The target is the DUF2624 domain-containing protein from Cerasibacillus, and the binder is a nanobody, numbered sequentially along its chain.

Target sequence: MSEFLMELIKRRIKLITTEEILSYSKQYGFSISRPEAVAIMNYLKTTPIEALQSKKSLISNLEKLTTVATAKKAEKLLNQLIKTYGLDYLFKD

Starting binder sequence: QVQLVESGGGLVQAGGSLRLSCAASGFLLFLADSAWYRQAPGKEREWVAAIDGVGGTTKYADSVKGRFTISRDNAKNTVYLQMNSLKPEDTAVYYCYVRLNRSYWGQGTQVTVSA

A model of the two together, with the target as the first chain:
């Protein structure tokens, strides 16, 4: 099951666009620039899915691609979503 | 794990409206196509509507086209079925459905339309 869901996530990432990232960021109250959204898109598309299963790695890379403030806010949101939707089993850490 | 929980069913007069909700946990709805099915007593479960995971394209069974609208709120991880102009023949248990590595079904919510 987990392997199958990872394949679905991988396929979804291949279809992700800069516009989607900007849209989701606004929906969740982030103020990211278009260049930041492009960088995030490229990171998601070029990073092996196994590395994306690390919450620590996701937040660390988001900090590098954006700001410390954005990364802290994203970490709180990520933990909330994981708890709310029962997604713990998708992450290695 | 993967769980689908329907709500919003009930008793309504013919011509009335109901909105069903299906809250998902254990996965994100935009990863896969979602559908509603229904089953009346003594009948086989039948497809009602579907929404695709990526583009959000919707499809409907002929019997509900123009009356029912499927939609999804990705932020709430919830898929909806807006049911308008309800008829007694719409009476059924309505099930949320997702196909991942296998078929996942909710427990169902009863919709009863009285004449």
């Amino acid at each position: 099951m987990s392997e199958f869901l990872m394949e679905l996530i991988k396929r979804r990432i291949k279809l992700i666009t800069t516009e989607e990232i900007l849209s989701y960021s606004k929906q969740y109250g982030f103020s990211i620039s278009r260049p930041e959204a492009v960088a995030i898109m490229n990171y998601l598309k070029t990073t092996p899915i196994e590395a994306l299963q690390s919450k620590k790695s996701l937040i660390s890379n988001l900090e590098k691609l954006t700001t410390v403030a954005t990364a802290k806010k994203a970490e709180k949101l990520l933990n909330q979503l994981i708890k709310t939707y029962g997604l713990d089993y998708l992450f290695k850490d | 794990q993967v769980q689908l929980v329907e709500s919003g069913g009930g008793l309504v007069q013919a011509g009335g409206s109901l909105r069903l909700s299906c809250a998902a946990s254990g996965f994100l709805l935009f990863l896969a196509d979602s559908a509603w099915y229904r089953q009346a007593p003594g009948k086989e479960r039948e497809w009602v509507a579907a929404i695709d995971g990526v583009g959000g394209t919707t499809k409907y069974a002929d019997s509900v086209k123009g009356r029912f609208t499927i939609s999804r709120d990705n932020a709430k991880n919830t898929v909806y079925l807006q049911m308008n102009s309800l008829k007694p023949e719409d009476t059924a248990v309505y099930y949320c459905y997702v196909r991942l590595n296998r078929s996942y079904w909710g427990q169902g919510t009863q919709v009863t339309v009285s004449a």

The structures described here are computer models, and whether an edit strengthens, weakens or preserves binding was likewise judged by computation, not measured.

### Leu28 to Gln with Phe30 to Val

The likely effect of changing Leu28 to Gln and Phe30 to Val, both in CDR1, is that binding gets weaker. The starting design therefore remains the best design so far. Neither it nor this mutant has a binding pose that can be trusted, so no target contact can be assigned to either residue. Gln replaces an oily side chain with a polar one, and Val is much smaller than Phe. The loss may reflect the reduced greasy surface on this loop, but the two edits can't be separated.

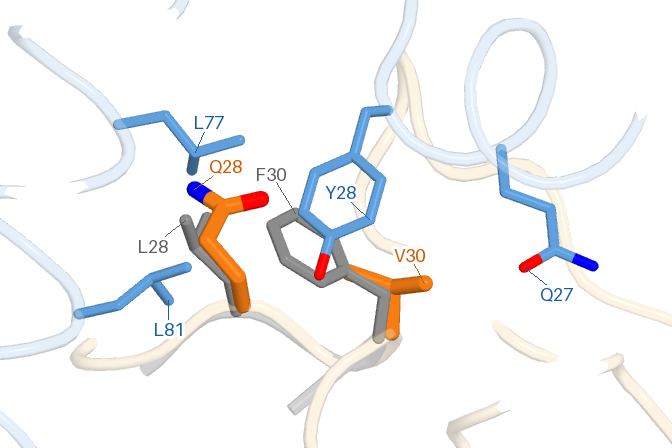
Close-up of the binder edits Phe30 to Val and Leu28 to Gln, with the old side chains gray, the new ones orange, and the target's Gln27, Tyr28, Leu77 and Leu81 in blue. Each close-up shows one of several predicted models, with close polar atoms joined by dashes; a bond that most other predictions lack is treated as absent in the text.

### Leu100 to Ile with Asn101 to Arg

Introducing Ile at Leu100 and Arg at Asn101, neighbors in CDR3, is predicted to lower the binder's affinity for the target. The starting design stays in place. Leu to Ile keeps the size and oiliness but moves the branch closer to the backbone. Asn to Arg is the larger change, adding length and a positive charge. With no reliable pose before or after, the contacts don't say which edit matters.

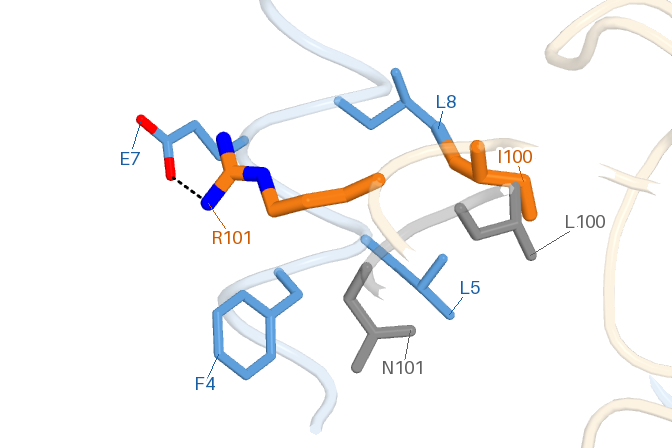
Close-up of the binder edits Leu100 to Ile and Asn101 to Arg, with the target's Phe4, Leu5, Glu7 and Leu8.

### Leu28 to Phe with Asn101 to Arg

If Leu28 were changed to Phe and Asn101 to Arg, binding to the target would probably be compromised. The best design so far is unchanged. Phe keeps position 28 in CDR1 hydrophobic while making it larger and aromatic, and Arg again brings charge to CDR3. The modelled pose is still too uncertain to read contacts from, so the result can't be traced to either residue.

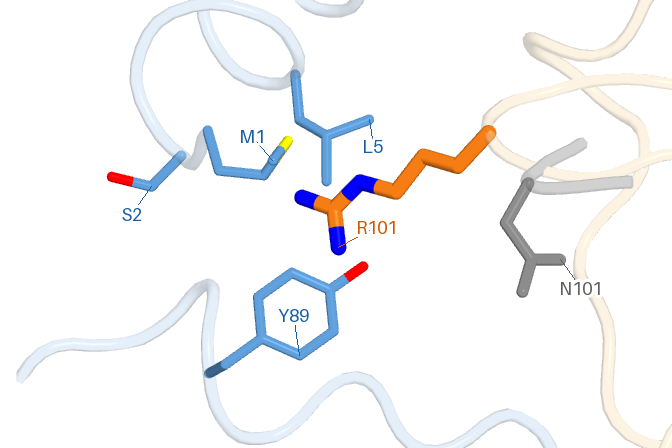
Close-up of the binder edit Asn101 to Arg, with the target's Met1, Ser2, Leu5 and Tyr89.

### Gly26 to Val with Asn101 to Met

The likely effect of changing Gly26 to Val and Asn101 to Met is that binding gets weaker, and the mutant is not carried forward. Gly26 opens CDR1 and has no side chain. Val adds a branched one and restricts the backbone, which may disturb the loop. Met at 101 is uncharged and flexible, unlike Arg, yet this mutant also falls short. Without a dependable pose, the share of each edit is unknown.

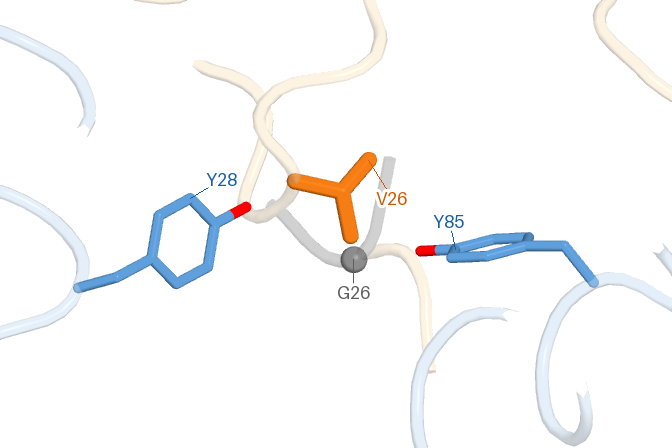
Close-up of the binder edit Gly26 to Val, with the target's Tyr28 and Tyr85.

### Phe30 to Ser with Leu31 to Tyr

Introducing Ser at Phe30 and Tyr at Leu31 is expected to lower affinity for the target, so the starting design is kept. The pair sits in the middle of CDR1. Ser is small and polar where Phe was large and oily, while Tyr puts a ring with a hydroxyl where Leu was purely aliphatic. One possible reason for the drop is that the loop loses hydrophobic character at both positions. No trustworthy contacts exist to test that.

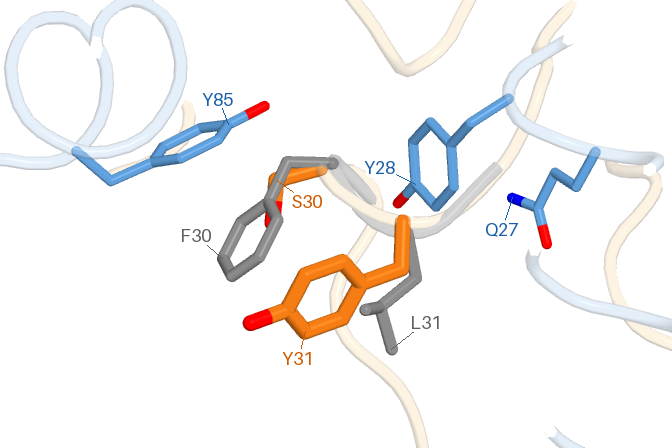
Close-up of the binder edits Leu31 to Tyr and Phe30 to Ser, with the target's Gln27, Tyr28 and Tyr85.

### Phe30 to Asp with Asn101 to Leu

If Phe30 were changed to Asp and Asn101 to Leu, binding would probably be compromised, and the best design so far stands. Asp places a negative charge in CDR1 where there was an aromatic ring. Leu does the reverse in CDR3, trading a polar amide for an oily side chain. A charge that ends up buried without a partner is costly, which may count against Asp30, but the uncertain pose can't confirm it.

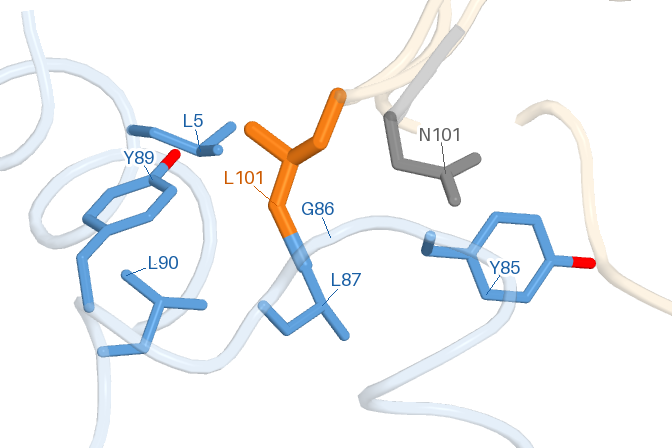
Close-up of the binder edit Asn101 to Leu, with the target's Leu5, Tyr85, Gly86, Leu87, Tyr89 and Leu90.

### Phe30 to His with Leu31 to Pro

The likely effect of changing Phe30 to His and Leu31 to Pro is that binding gets weaker. Nothing is carried forward. His keeps a ring but a smaller, more polar one. Pro is a different sort of change, because it stiffens the backbone, and that may keep CDR1 from adopting a useful shape. Again the modelled pose is too unsure to link either residue to a part of the target.

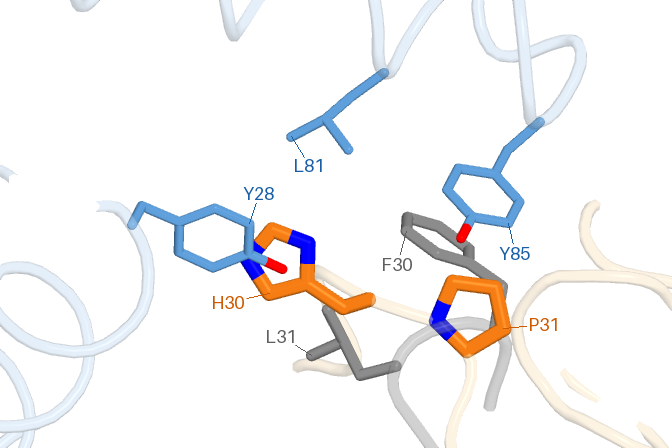
Close-up of the binder edits Leu31 to Pro and Phe30 to His, with the target's Tyr28, Leu81 and Tyr85.

### Gly26 to Ala with Leu28 to Phe

Introducing Ala at Gly26 and Phe at Leu28 is predicted to lower the binder's affinity, and the starting design remains the reference. Ala adds only a methyl group, far less than Val did at the same position. Phe28 has now been tried with two different partners, and both mutants rank below the best design. That hints that the larger ring is unwelcome, though neither case isolates it and no contacts can be relied on.

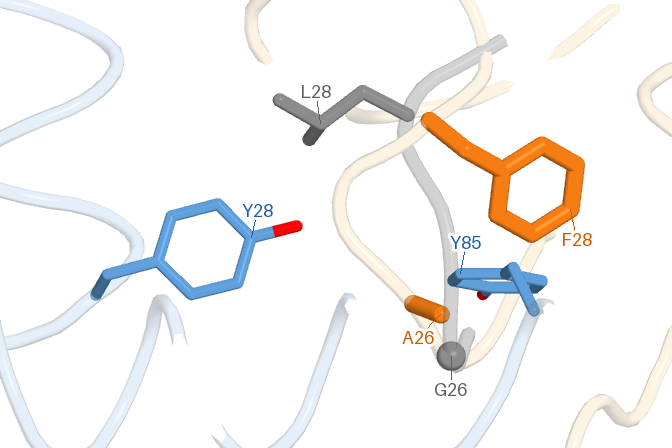
Close-up of the binder edits Gly26 to Ala and Leu28 to Phe, with the target's Tyr28 and Tyr85.

### Val54 to Asp with Asn101 to Arg

If Val54 in CDR2 were changed to Asp and Asn101 to Arg, binding would probably be compromised. The best design so far is still the starting one. The edits add opposite charges on two different loops. Arg101 has now appeared with three partners and lost each time, which makes a long positive side chain there look unpromising. The part played by Asp54 remains open, since the pose gives no firm contacts.

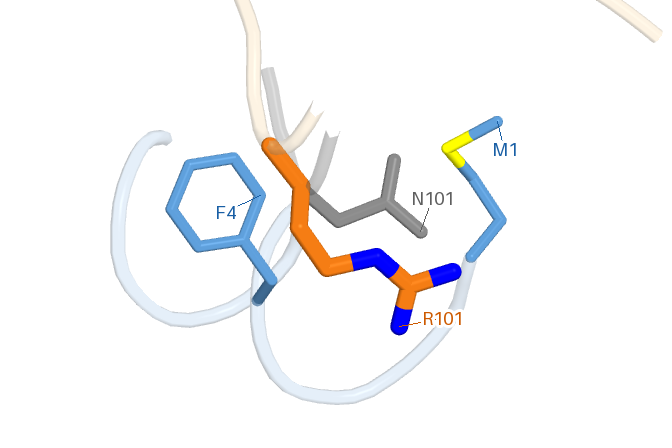
Close-up of the binder edit Asn101 to Arg, with the target's Met1 and Phe4.

### Gly26 to Val with Asn101 to Leu

The likely effect of changing Gly26 to Val and Asn101 to Leu is that binding gets weaker, so this mutant is dropped. It resembles the earlier pairing of Val26 with Met101, with one oily side chain exchanged for another in CDR3. Both versions lose. Val26 could be the shared fault, or position 101 may simply not favor a hydrophobic replacement. The unreliable pose doesn't decide between them.

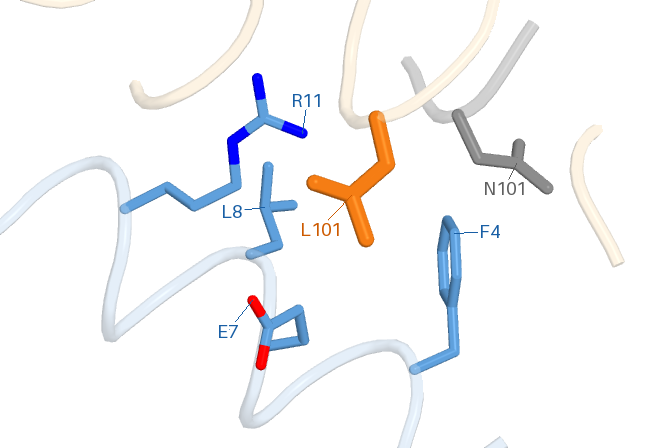
Close-up of the binder edit Asn101 to Leu, with the target's Phe4, Glu7, Leu8 and Arg11.

### Asp52 to Thr with Gly53 to Tyr

Introducing Thr at Asp52 and Tyr at Gly53, side by side in CDR2, is predicted to raise the binder's affinity for the target. This mutant becomes the best design so far, and both edits are carried forward. Tyr53 now lies against the target's Arg12, where Gly had no side chain to offer. A broad aromatic ring is a good surface for an arginine, which may explain part of the gain. Thr52 makes no lasting contact with the target, so its contribution is unclear.

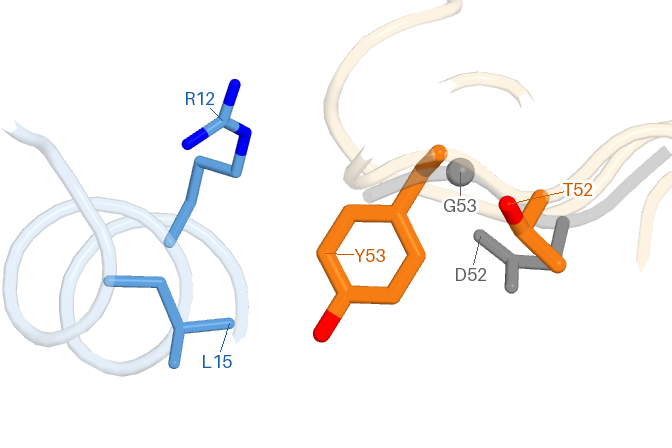
Close-up of the binder edits Gly53 to Tyr and Asp52 to Thr, with the target's Arg12 and Leu15.

### Leu31 to Tyr with Val54 to Gly

If Leu31 were changed to Tyr and Val54 to Gly, binding would probably be badly compromised. The best design so far keeps its Leu and Val. There, Leu31 rests against the target's Ile9 and Arg12, and Val54 against the target's Leu15. The mutant has no dependable pose, so neither contact can be counted on. Tyr is bulkier and more polar than Leu, which may suit the spot beside Ile9 less well, but the loss of the Val54 side chain could matter too.

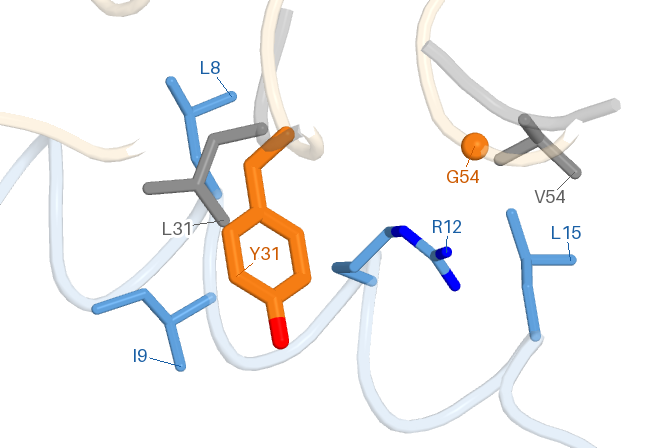
Close-up of the binder edits Leu31 to Tyr and Val54 to Gly, with the target's Leu8, Ile9, Arg12 and Leu15.

### Gly26 to Ala with Phe30 to Ile

The likely effect of changing Gly26 to Ala and Phe30 to Ile is that binding gets stronger, and both edits join the best design so far. Position 26 keeps its backbone hydrogen bonds to the target's Tyr85 and Tyr89, so the methyl group brings no visible new contact. Position 30 changes more. Phe30 lay on the target's Arg12 and bonded to it through its backbone, whereas Ile30 settles on Tyr24. Nearby, Tyr53 gains a hydrogen bond to Arg12, and the Leu31 backbone gains another. A compact oily side chain may suit Tyr24 well, but the pair was tested together.

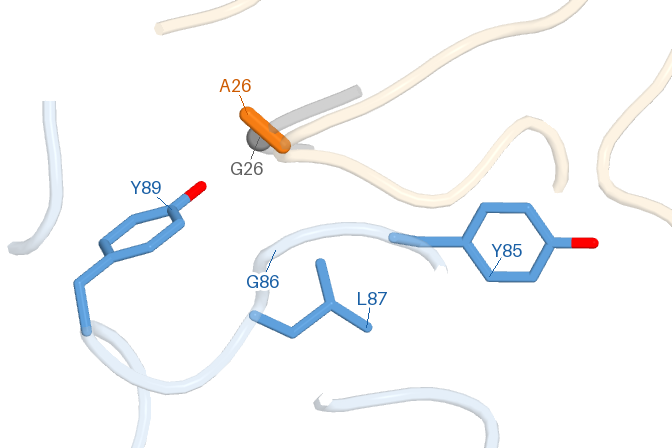
Close-up of the binder edit Gly26 to Ala, with the target's Tyr85, Gly86, Leu87 and Tyr89.

### Tyr53 to Trp with Leu100 to Trp

Introducing Trp at both Tyr53 and Leu100 is predicted to lower affinity sharply, so the best design so far is retained. In that design Tyr53 lies on the target's Arg12 and hydrogen-bonds to it, and its backbone bonds to Tyr24. Leu100 only grazes the target's Phe4 and Leu8. With Trp at both sites the pose is no longer reliable. Trp is larger than either residue and lacks Tyr's hydroxyl, so a poorer fit is plausible, though the fault can't be assigned to one site.

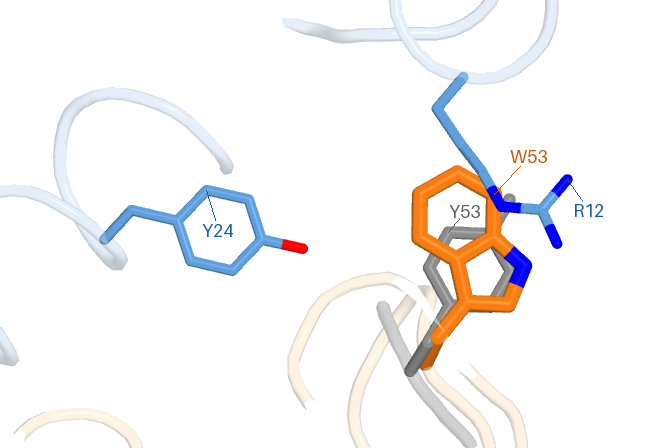
Close-up of the binder edit Tyr53 to Trp, with the target's Arg12 and Tyr24.

### Leu28 to Ile with Tyr53 to Phe

If Leu28 were changed to Ile and Tyr53 to Phe, binding would probably be much weakened. Neither edit is kept. Leu28 sits on the target's Leu87 in the best design so far, and Ile is equally oily but differently branched. Phe keeps Tyr's ring and loses only the hydroxyl, which hydrogen-bonds to Arg12. These are modest changes, yet the mutant has no convincing pose. The missing hydroxyl may contribute, but Ile28 is not cleared.

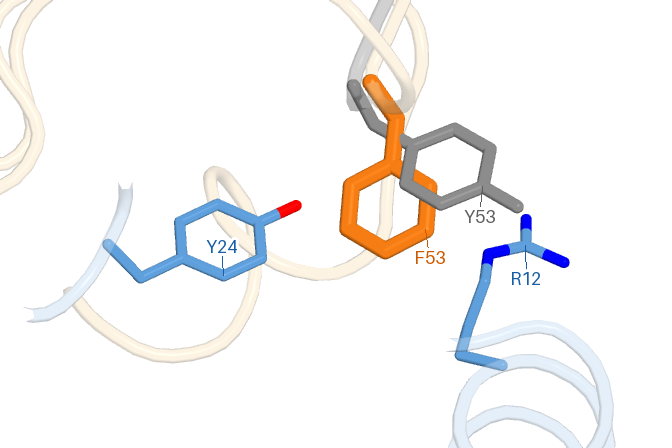
Close-up of the binder edit Tyr53 to Phe, with the target's Arg12 and Tyr24.

### Leu31 to Met with Tyr104 to Pro

The likely effect of changing Leu31 to Met and Tyr104 to Pro is that binding gets much weaker, and the best design so far holds. Leu31 packs against the target's Ile9 and bonds to Arg12 through its backbone, while Tyr104, in CDR3, covers the target's Met1. Met is still hydrophobic, but Pro removes the aromatic ring and stiffens the loop. That makes Pro104 the more drastic edit and perhaps the more harmful, although the mutant's uncertain pose can't show it.

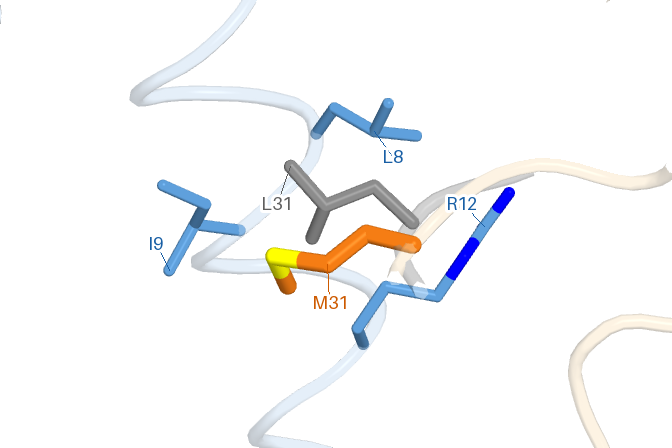
Close-up of the binder edit Leu31 to Met, with the target's Leu8, Ile9 and Arg12.

### Ala26 to Gly with Val54 to Ser

Introducing Gly at Ala26 and Ser at Val54 is predicted to raise the binder's affinity by a large margin. Both edits are carried forward, returning position 26 to its original residue. Its backbone hydrogen bonds to the target's Tyr85 and Tyr89 are the same with either residue. Val54 lay against the target's Glu20; Ser54 touches Glu20 and Tyr24 only lightly. A small polar side chain may sit more comfortably near an acid than an oily one. Ser25 also gains contact with Tyr85, while Tyr53 loses its hydrogen bond to Arg12. These shifts don't fully account for so large a gain.

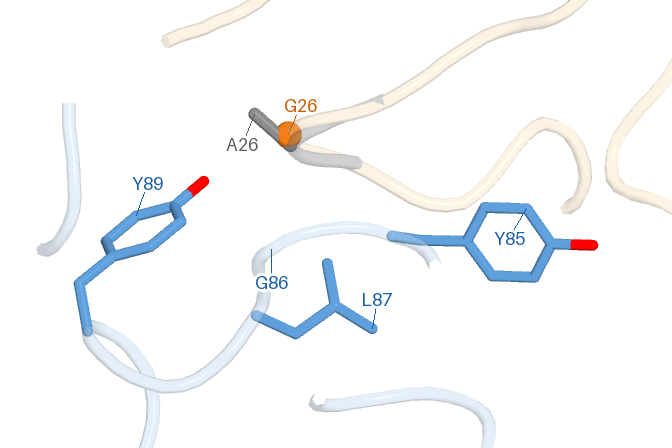
Close-up of the binder edit Ala26 to Gly, with the target's Tyr85, Gly86, Leu87 and Tyr89.

### Ile30 to Val with Leu100 to Ile

If Ile30 were changed to Val and Leu100 to Ile, binding would probably be greatly compromised, so the best design so far is untouched. Ile30 packs firmly on the target's Tyr24; Val, one carbon shorter, makes only light contact with Tyr24 and Tyr28. That looser packing may be part of the loss. Position 100 holds on to the target's Phe4 with either residue, so its contacts give no sign of trouble, but they don't rule it out.

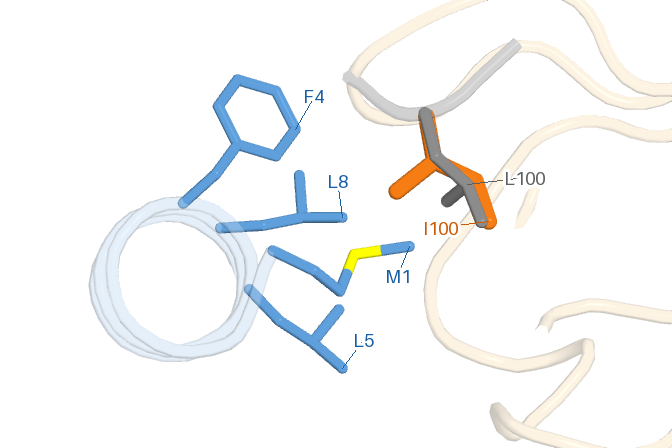
Close-up of the binder edit Leu100 to Ile, with the target's Met1, Phe4, Leu5 and Leu8.

### Leu28 to Phe with Asn101 to Phe

The likely effect of changing Leu28 to Phe and Asn101 to Phe is that binding gets much weaker, and neither edit is kept. On paper the new rings touch more of the target. Phe28 reaches Leu81 and Leu90 as well as Leu87, and Phe101 adds Leu5 to Met1 and Phe4. Other contacts disappear, however: Leu100 leaves Phe4 for Leu5 and Leu8, Tyr104 leaves Met1, and the Ala75 backbone loses its hydrogen bond to Tyr85. The bulky rings may be displacing neighbors that fitted better.

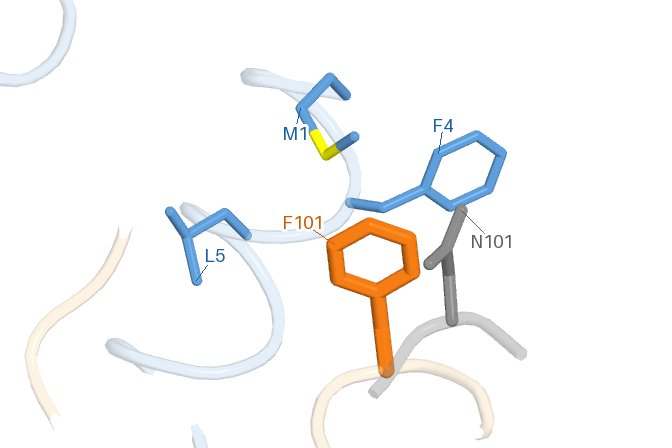
Close-up of the binder edit Asn101 to Phe, with the target's Met1, Phe4 and Leu5.

### The overall best design

The best design overall is the mutant that brought in Gly26 and Ser54. It differs from the start at four positions, Ile30, Thr52, Tyr53 and Ser54, and is predicted to bind far better, with a confident modelled pose.

Best binder sequence: QVQLVESGGGLVQAGGSLRLSCAASGFLLILADSAWYRQAPGKEREWVAAITYSGGTTKYADSVKGRFTISRDNAKNTVYLQMNSLKPEDTAVYYCYVRLNRSYWGQGTQVTVSA

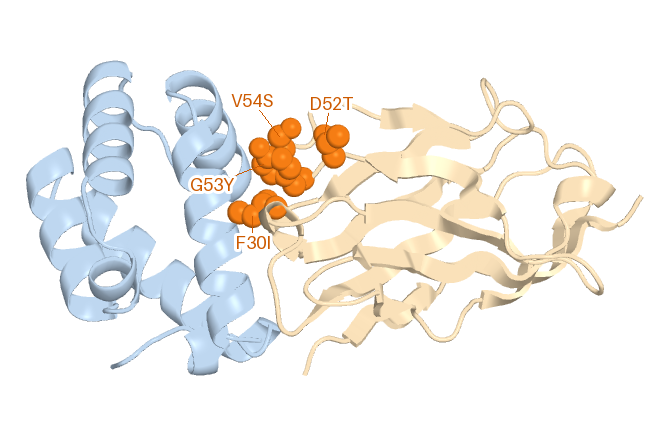
The whole modelled complex, with the target pale blue, the binder pale orange, and the side chains that differ from the start shown as orange spheres.

### What this target wants from a binder

The predictions favor a binder that lays small and medium oily side chains on the target's greasy patches and a tyrosine on its Arg12. In CDR1, Leu28 meets Leu87, Ile30 meets Tyr24, and Leu31 meets Ile9 while its backbone bonds to Arg12. Every replacement tried at 28 or 31 lost, though always alongside another edit. At 30, Ile is the only replacement found in a winning mutant; Val, Ser, Asp and His all appeared in losing ones.

Position 26 works through its backbone, bonding to Tyr85 and Tyr89. Gly is the safe choice, Ala is tolerated, and Val lost twice.

In CDR2, Tyr53 is favored over Trp and Phe. Its hydrogen bond to Arg12 is absent from the best design, so that bond doesn't look essential. Ser54 is favored near Glu20, while Asp and Gly there came only in losing pairs. Thr52 came in with Tyr53, and its own value is unknown.

In CDR3, Leu100 covers Phe4, Asn101 covers Met1 and Phe4, and Tyr104 covers Met1. Keeping all three is the favored course: Arg, Met, Leu and Phe at 101 each lost, as did Ile and Trp at 100 and Pro at 104, none of them tested alone. The framework helps as well, with Asn74 reaching Gln27 and Tyr28, and the backbones of Ala75 and Lys76 bonding to Tyr85.

Above all, the predictions advise against adding bulk for its own sake. The mutant with two added Phe rings gained contacts and still fell far behind.